Fitting a nanobody to a mixed polar and apolar face of a PepSY-like protein

The chemical problem at this site was that leucine, isoleucine and valine side chains lay among threonines, amides and charged residues. A binder covering such a surface has to bury the greasy parts without leaving their polar neighbours cut off from both water and hydrogen-bond partners. The target was a putative beta-lactamase-inhibitor-like PepSY-like domain-containing protein, and the binder was a nanobody. All structures and binding outcomes here were computed, and none was measured.

Target sequence: MKNVLLLFVFLCSGYLMAQEGIAMKEVVTPPEVVRFAFEKQYPNKTAVWAMEYVGDDNDEMRYEAKFNLTTKTKALSVYDNLGNLKATETQIPLSQLPPKAQAYLKQNYPAKAIREIAIVVDDKNKTTYEVGIEKKTKFYDVVFDKNGGFDVIIQKD

Starting nanobody: QVQLVESGGGLVQPGGSLRLSCAASGFTFHLQHMNWVRQPPGKGLEWVSGILPGDVVKTYADSVEGRFTIIRDNDKKMVYLQMTSLKTEDTAVYYCAREWFPGDDGDPAGQAVEGQGTQVTVSS

Predicted structure:
Amino acid sequence: MKNVLLLFVFLCSGYLMAQEGIAMKEVVTPPEVVRFAFEKQYPNKTAVWAMEYVGDDNDEMRYEAKFNLTTKTKALSVYDNLGNLKATETQIPLSQLPPKAQAYLKQNYPAKAIREIAIVVDDKNKTTYEVGIEKKTKFYDVVFDKNGGFDVIIQKD
Amino acid sequence: QVQLVESGGGLVQPGGSLRLSCAASGFTFHLQHMNWVRQPPGKGLEWVSGILPGDVVKTYADSVEGRFTIIRDNDKKMVYLQMTSLKTEDTAVYYCAREWFPGDDGDPAGQAVEGQGTQVTVSS
Repeated sequence: MKNVLLLFVFLCSGYLMAQEGIAMKEVVTPPEVVRFAFEKQYPNKTAVWAMEYVGDDNDEMRYEAKFNLTTKTKALSVYDNLGNLKATETQIPLSQLPPKAQAYLKQNYPAKAIREIAIVVDDKNKTTYEVGIEKKTKFYDVVFDKNGGFDVIIQKD
Repeated sequence: QVQLVESGGGLVQPGGSLRLSCAASGFTFHLQHMNWVRQPPGKGLEWVSGILPGDVVKTYADSVEGRFTIIRDNDKKMVYLQMTSLKTEDTAVYYCAREWFPGDDGDPAGQAVEGQGTQVTVSS
């Protein structure tokens, strides 16, 4: 069972890199309605698509469009199977995390363990911060609320 | 369809203030990255400011930091640029844009402005 299923309350866990030694989500071709929704939102971007099931009974489909917002900044958009945008995740530097989250990371992890950092907003306008941690070949997401308060740690492998 | 409509420009003296507005429609506004870009007379587009989804993360070009503030209102689907301490070099046509972020890529090809823009002229 992929760690993403253990995180079914997460809409956008997009820290997977090819060949990093963790299970990759399958690359898929999205339904046309989903592809058109992405192209309308980001007319000049090309995405790599993945699919997962979420929700309490694993009965809700989600399509994830991973794309480069800039050459240095990755983003992820999450759609349902009808093309409704459910969430956006954007890579940010450590300095743009709330100070409380920065302090938590400094206290608990060496800087070299910190991988990708992102701000996540869902379709209900809830904001979280997700921080990818690599420690001894294992991958974790540390999740903070909008004020930088620690919420949960989720193992990705 | 996607529409971005800028307004609020005008003629002001150096040191003055203006607030630009951008009305957006045709996309999921609160989940969209939004930016202000400007085109000074006889020059290309330059990025001014950006705001990510979540309304907290704001970025500014060095030339405007401390003087300009980007604001979004998700309920009204509006982006604003509050400008203070205006200088003659701020004279430009200002556009709001969805995909215009500063990068190390020297070519912004593939991103064009979508609105008509609003003229800001700072002159004595």

Numbering runs sequentially along each chain, with no antibody scheme, and residues belong to the nanobody unless marked as the target's. A script chose each candidate's substitutions and applied them to the template, meaning the best design so far.

Versus the starting template, the H33W/R98T/Q111Y candidate was predicted to be a much weaker binder. H33 had hydrogen-bonded to target Y42 and T90, R98 had bonded to the backbone of target K40 and Q41, and Q111 had only grazed target N44. No reliable binding geometry emerged, so crowding by tryptophan and the loss of arginine's reach were only plausible explanations.

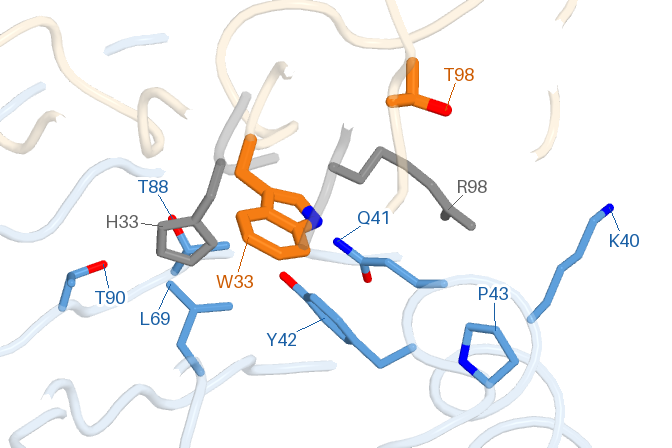
H33W and R98T near target K40, Q41, Y42 and T90, with old side chains gray, new ones orange and target residues blue. Dashes in these pictures mark polar contacts in a single prediction; some don't hold up in repeat predictions, and the text doesn't count them.

With L52I/V57K/R98S, the modelled complex seemed more loosely bound. I52 rested on target T90 as leucine had, and K57 exchanged valine's contact with target Q96 for a hydrogen bond to target T73. The short S98 lost arginine's backbone bonds, and the bond from G26 to target K40 also disappeared. I suspect those losses outweighed the new contacts, though serine was not tested alone.

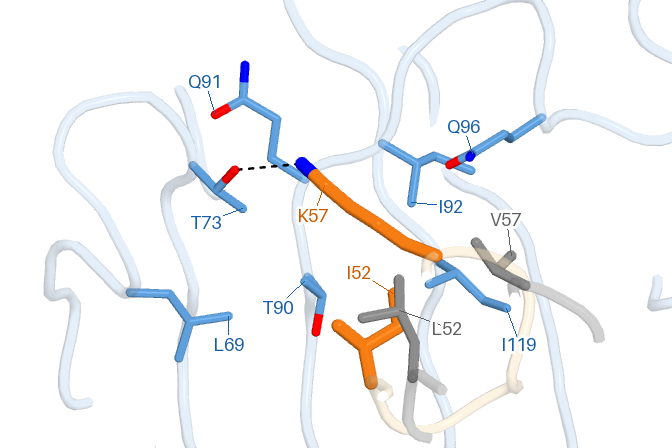
L52I and V57K near target T73, T90 and Q96.

The prediction for G26L/L31H/V56Y was that it greatly weakened binding. L31 had nestled among target L85, A87, T88, V121 and D122, G26 had made a backbone hydrogen bond to target K40, and V56 had brushed target Y129. Polar histidine may have suited the leucine's partly greasy seat poorly, but the candidate could not be placed well enough to tell.

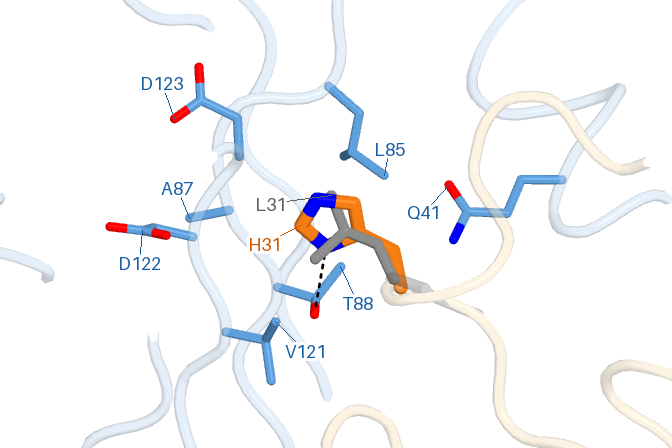
L31H among target L85, A87, T88, V121 and D122.

The computed binding outcome for Q32F/H33F/G110D, compared with the template, was a large loss. Q32 had hydrogen-bonded to target Q41 and H33 to target Y42 and T90, while G110 had no lasting contact. The new arrangement was uncertain, but phenylalanine would have added bulk at adjacent positions while making none of those bonds.

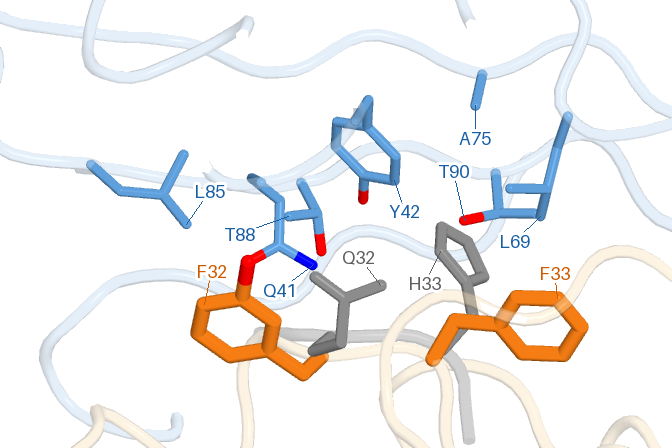
H33F and Q32F near target Q41, Y42, L69 and T90.

Against the template, the G54V candidate was predicted to be by far the weaker binder. G54 had sat just within reach of target I119, V121 and T127. Valine might look suited to such neighbours, yet it yielded no convincing complex. The loop possibly lacked room for a side chain or needed backbone angles that glycine adopts most easily.

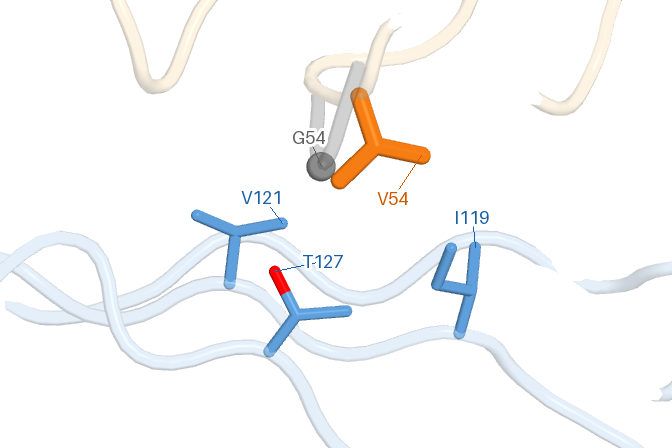
G54V beside target I119, V121 and T127.

With Q32F/D104G/G106D, the predicted complex seemed less tightly bound. The substitutions removed the amide that bonded to target Q41 and the aspartate that bonded to target T71 and lay against target K72. G106 had made no regular contact. Either loss could have mattered, and no dependable structure emerged to separate them.

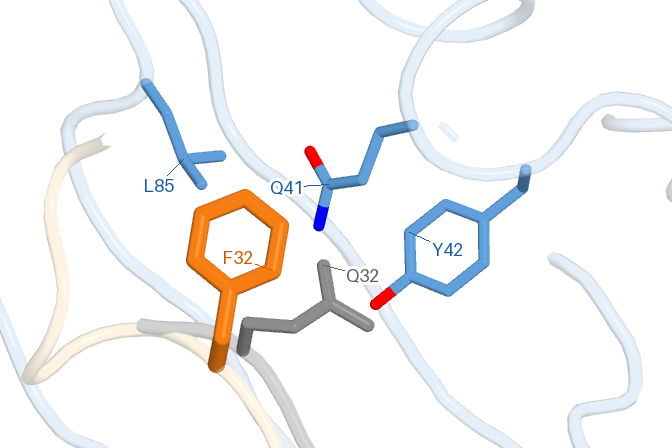
Q32F near target Q41, Y42 and L85.

My reading of the prediction was that Q32L/P53L/K58L sharply weakened binding. Leucine could not replace the hydrogen bond from Q32 to target Q41, nor the backbone restraint of P53, which had leaned on target T88 and V121. K58 had no consistent partner. The new placement was unresolved, leaving the blame unassigned.

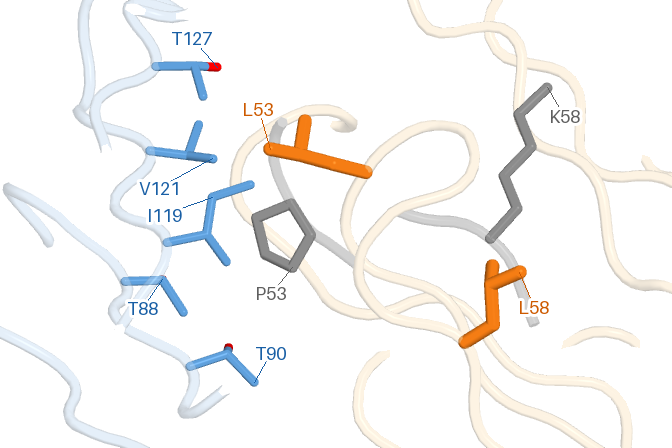
P53L and K58L with target T88, T90 and V121.

For F27L, the computed binding outcome relative to the template was a wash. F27 had only skimmed target Q41, and L27 made no persistent contact. H33 also stopped packing against target Y42, apparently at little cost. The starting design remained the template.

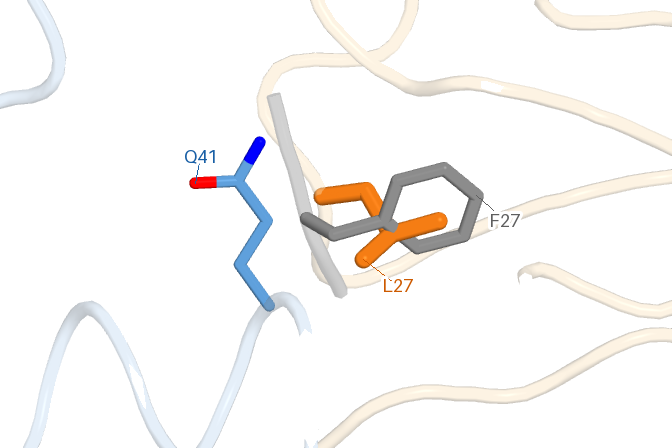
F27L beside target Q41.

Versus the template, L31I/K58R/F101W was expected to be a much weaker binder. L31 had occupied its broad seat around target L85 and V121, F101 had covered target L69 and T70, and K58 had stayed largely clear. Isoleucine's branching near the backbone or tryptophan's larger ring could have spoiled the fit, but there was no trustworthy geometry to check.

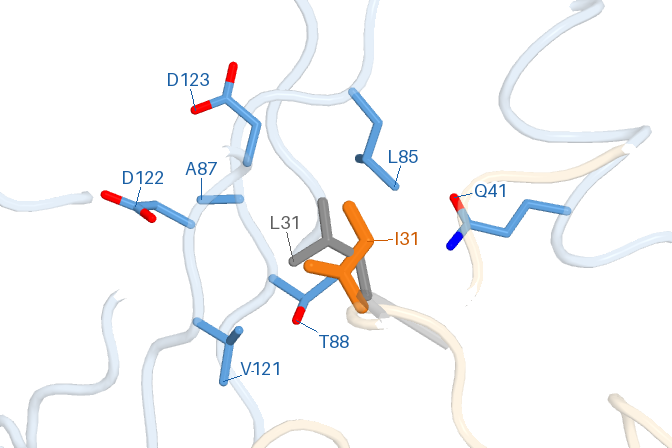
L31I among target L85, T88, V121 and D122.

With F27H/G54T/G110N, the modelled complex seemed far more loosely bound. None of the original residues had more than a glancing contact, and the candidate found no clear orientation. Threonine branches as valine does, so the result agreed with a need for glycine at 54, without isolating it.

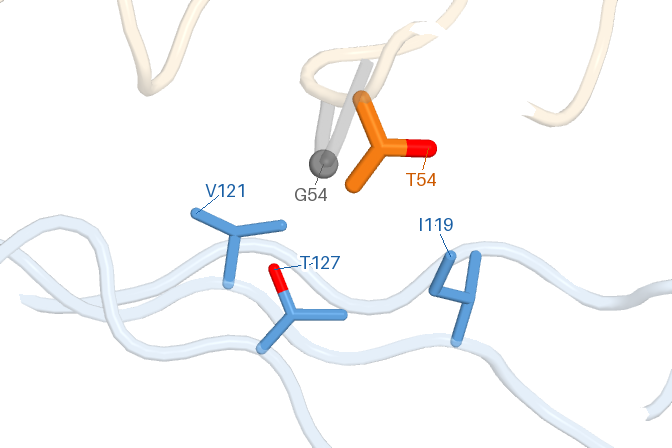
G54T beside target I119, V121 and T127.

The calculation suggested that Q32R weakened binding. Q32 had both rested against and hydrogen-bonded to target Q41, whereas the arginine could not be located with confidence. Arginine also donates hydrogen bonds, so I inferred that glutamine's length and neutral amide mattered.

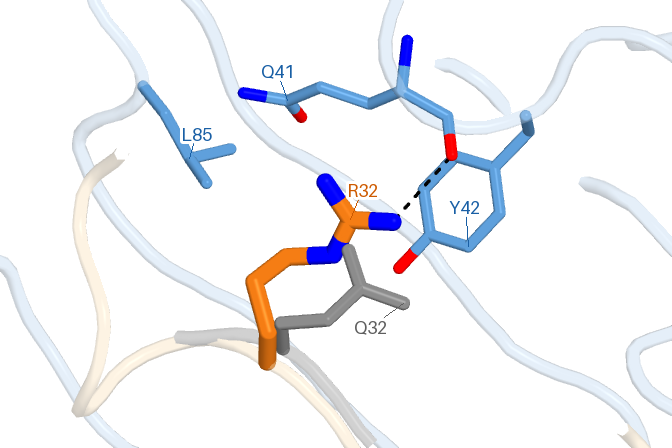
Q32R near target Q41, Y42 and L85.

The predicted binding outcome for Q32Y/V57L/W100V, set against the template, was a heavy loss. Q32 had engaged target Q41, V57 had touched target Q96, and W100 had no stable partner. The new contacts were unknown, although the result fitted the apparent preference for glutamine at 32.

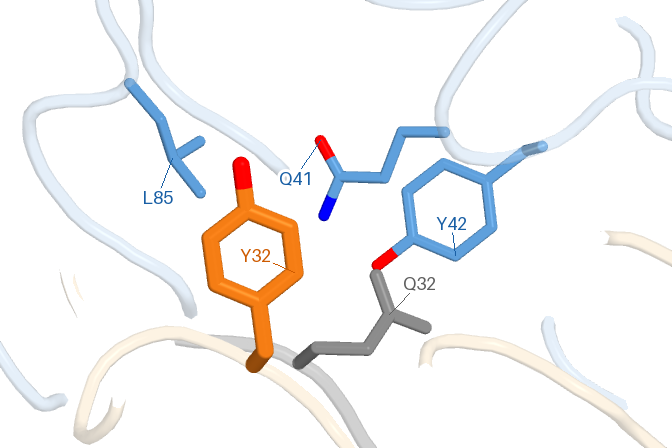
Q32Y near target Q41, Y42 and L85.

Versus the template, the H33V candidate was predicted to be a much stronger binder. Valine gave up histidine's hydrogen bonds to target Y42 and T90 but kept the contact with target L69. Elsewhere, W100 settled on target L69, F27 met target Q41, and E99 bonded to target N44, while L31 lost its backbone bond to target T88.

A small apolar residue may have let the surfaces close more comfortably without the cost of stripping water from histidine. That would also fit the poor results of the candidates with tryptophan or phenylalanine here. H33V was carried forward as the new template.

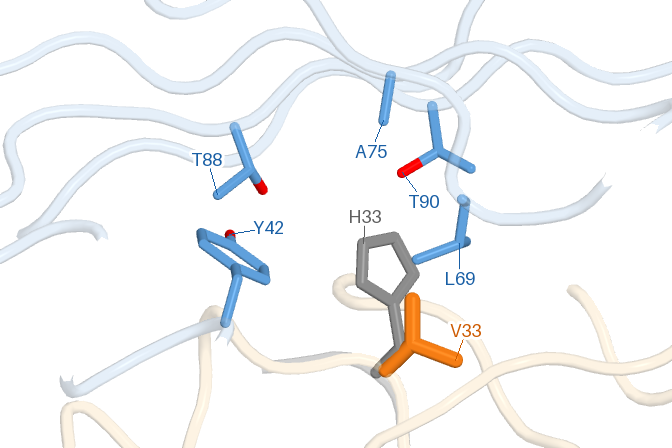
H33V near target Y42, L69 and T90.

With P53N added, the computed complex seemed much more loosely bound. P53 had lain against target V121, and asparagine gave no credible placement. As with the earlier leucine, losing the ring's shape and backbone restraint may have disturbed the loop.

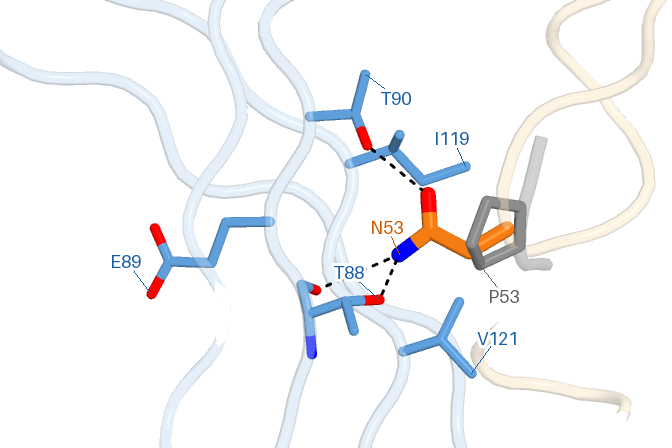
P53N near target T88, T90 and V121.

The forecast for V33H/V57L/W100V was that it greatly weakened binding. Histidine regained its bonds to target Y42 and T90, and L57 reached target I119 in addition to I92 and Q96. However, V100 only grazed target L69 and T70, where tryptophan had packed, and T28 lost its hold on target Q41 and L85. Undoing H33V probably explained much of the decline, and the restored hydrogen bonds did not rescue the candidate.

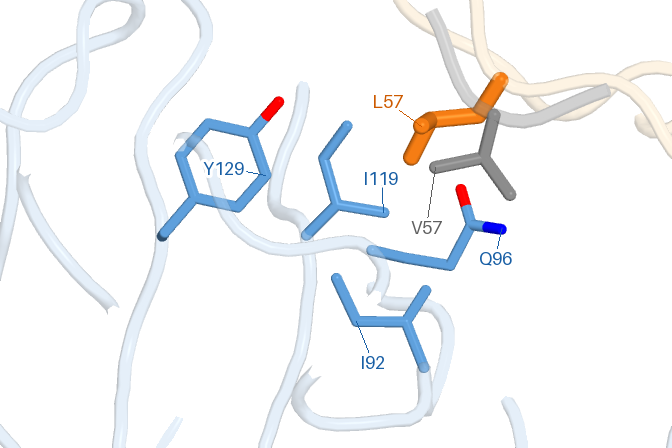
V57L near target I92, Q96 and I119.

For R98D, the predicted binding outcome against the template was a large loss. R98 had bonded to the backbone of target K40 and Q41 and rested on target P43. No firm geometry emerged, but aspartate, like the threonine and serine tried earlier, presumably lacked the reach, and its carboxylate could not donate to backbone carbonyls.

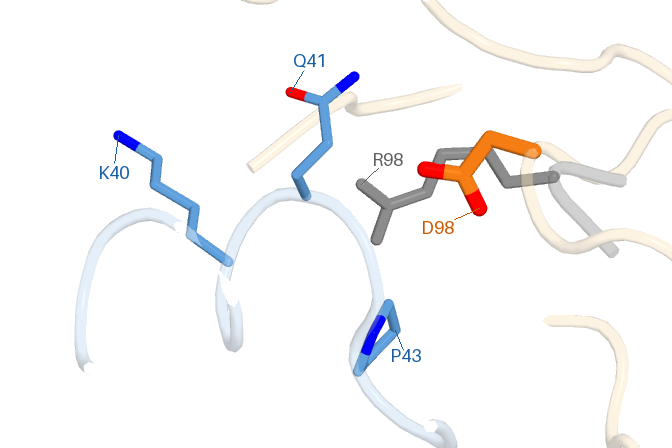
R98D laid onto the template's pose, near target K40, Q41 and P43.

Versus the template, H30N/W100P/D104F was predicted to be the stronger binder. N30 hydrogen-bonded to target N125, replacing histidine's bond to the backbone of target D122. P100 gave up tryptophan's packing against target L69 and T70, while F101 picked up target L69. D104 had by then scarcely reached target T71, whereas F104 lay against target I92, P93 and Q96. That largely apolar patch plausibly suited an aromatic ring, but no substitution could be credited alone. All three were kept.

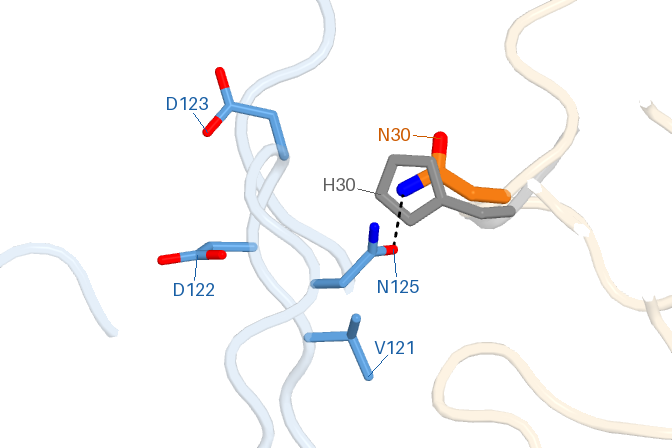
H30N near target D122, D123 and N125.

The best design overall was H30N/H33V/W100P/D104F, which had a confidently modelled interface and was predicted to bind far better than the start.

Final nanobody: QVQLVESGGGLVQPGGSLRLSCAASGFTFNLQVMNWVRQPPGKGLEWVSGILPGDVVKTYADSVEGRFTIIRDNDKKMVYLQMTSLKTEDTAVYYCAREPFPGFDGDPAGQAVEGQGTQVTVSS

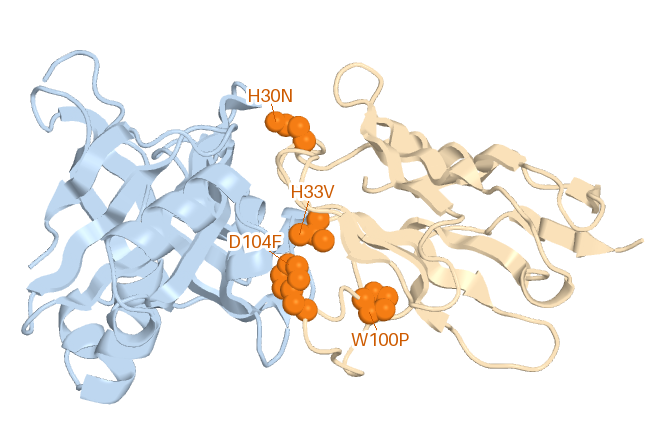
The whole final complex, with the target pale blue, the nanobody pale orange and side chains that differ from the start as orange spheres.

For this target, the predictions most clearly favored a small apolar side chain at 33, against target L69. They also favored keeping Q32 for its amide bond to target Q41, R98 for its reach to the backbone of target K40 and Q41, and P53 and G54 beside target V121. Support from combined substitutions was less direct for L31 between target L85 and V121, N30 at target N125, F101 on target L69, and F104 on target I92 and P93. Polar contacts completed the final model, including an untested salt bridge from E99 to target K45 and hydrogen bonds from D107 to target T71. The predictions argued against rings at 33, short side chains at 98, branched residues at 54, and replacing the glutamine at 32 or the proline at 53.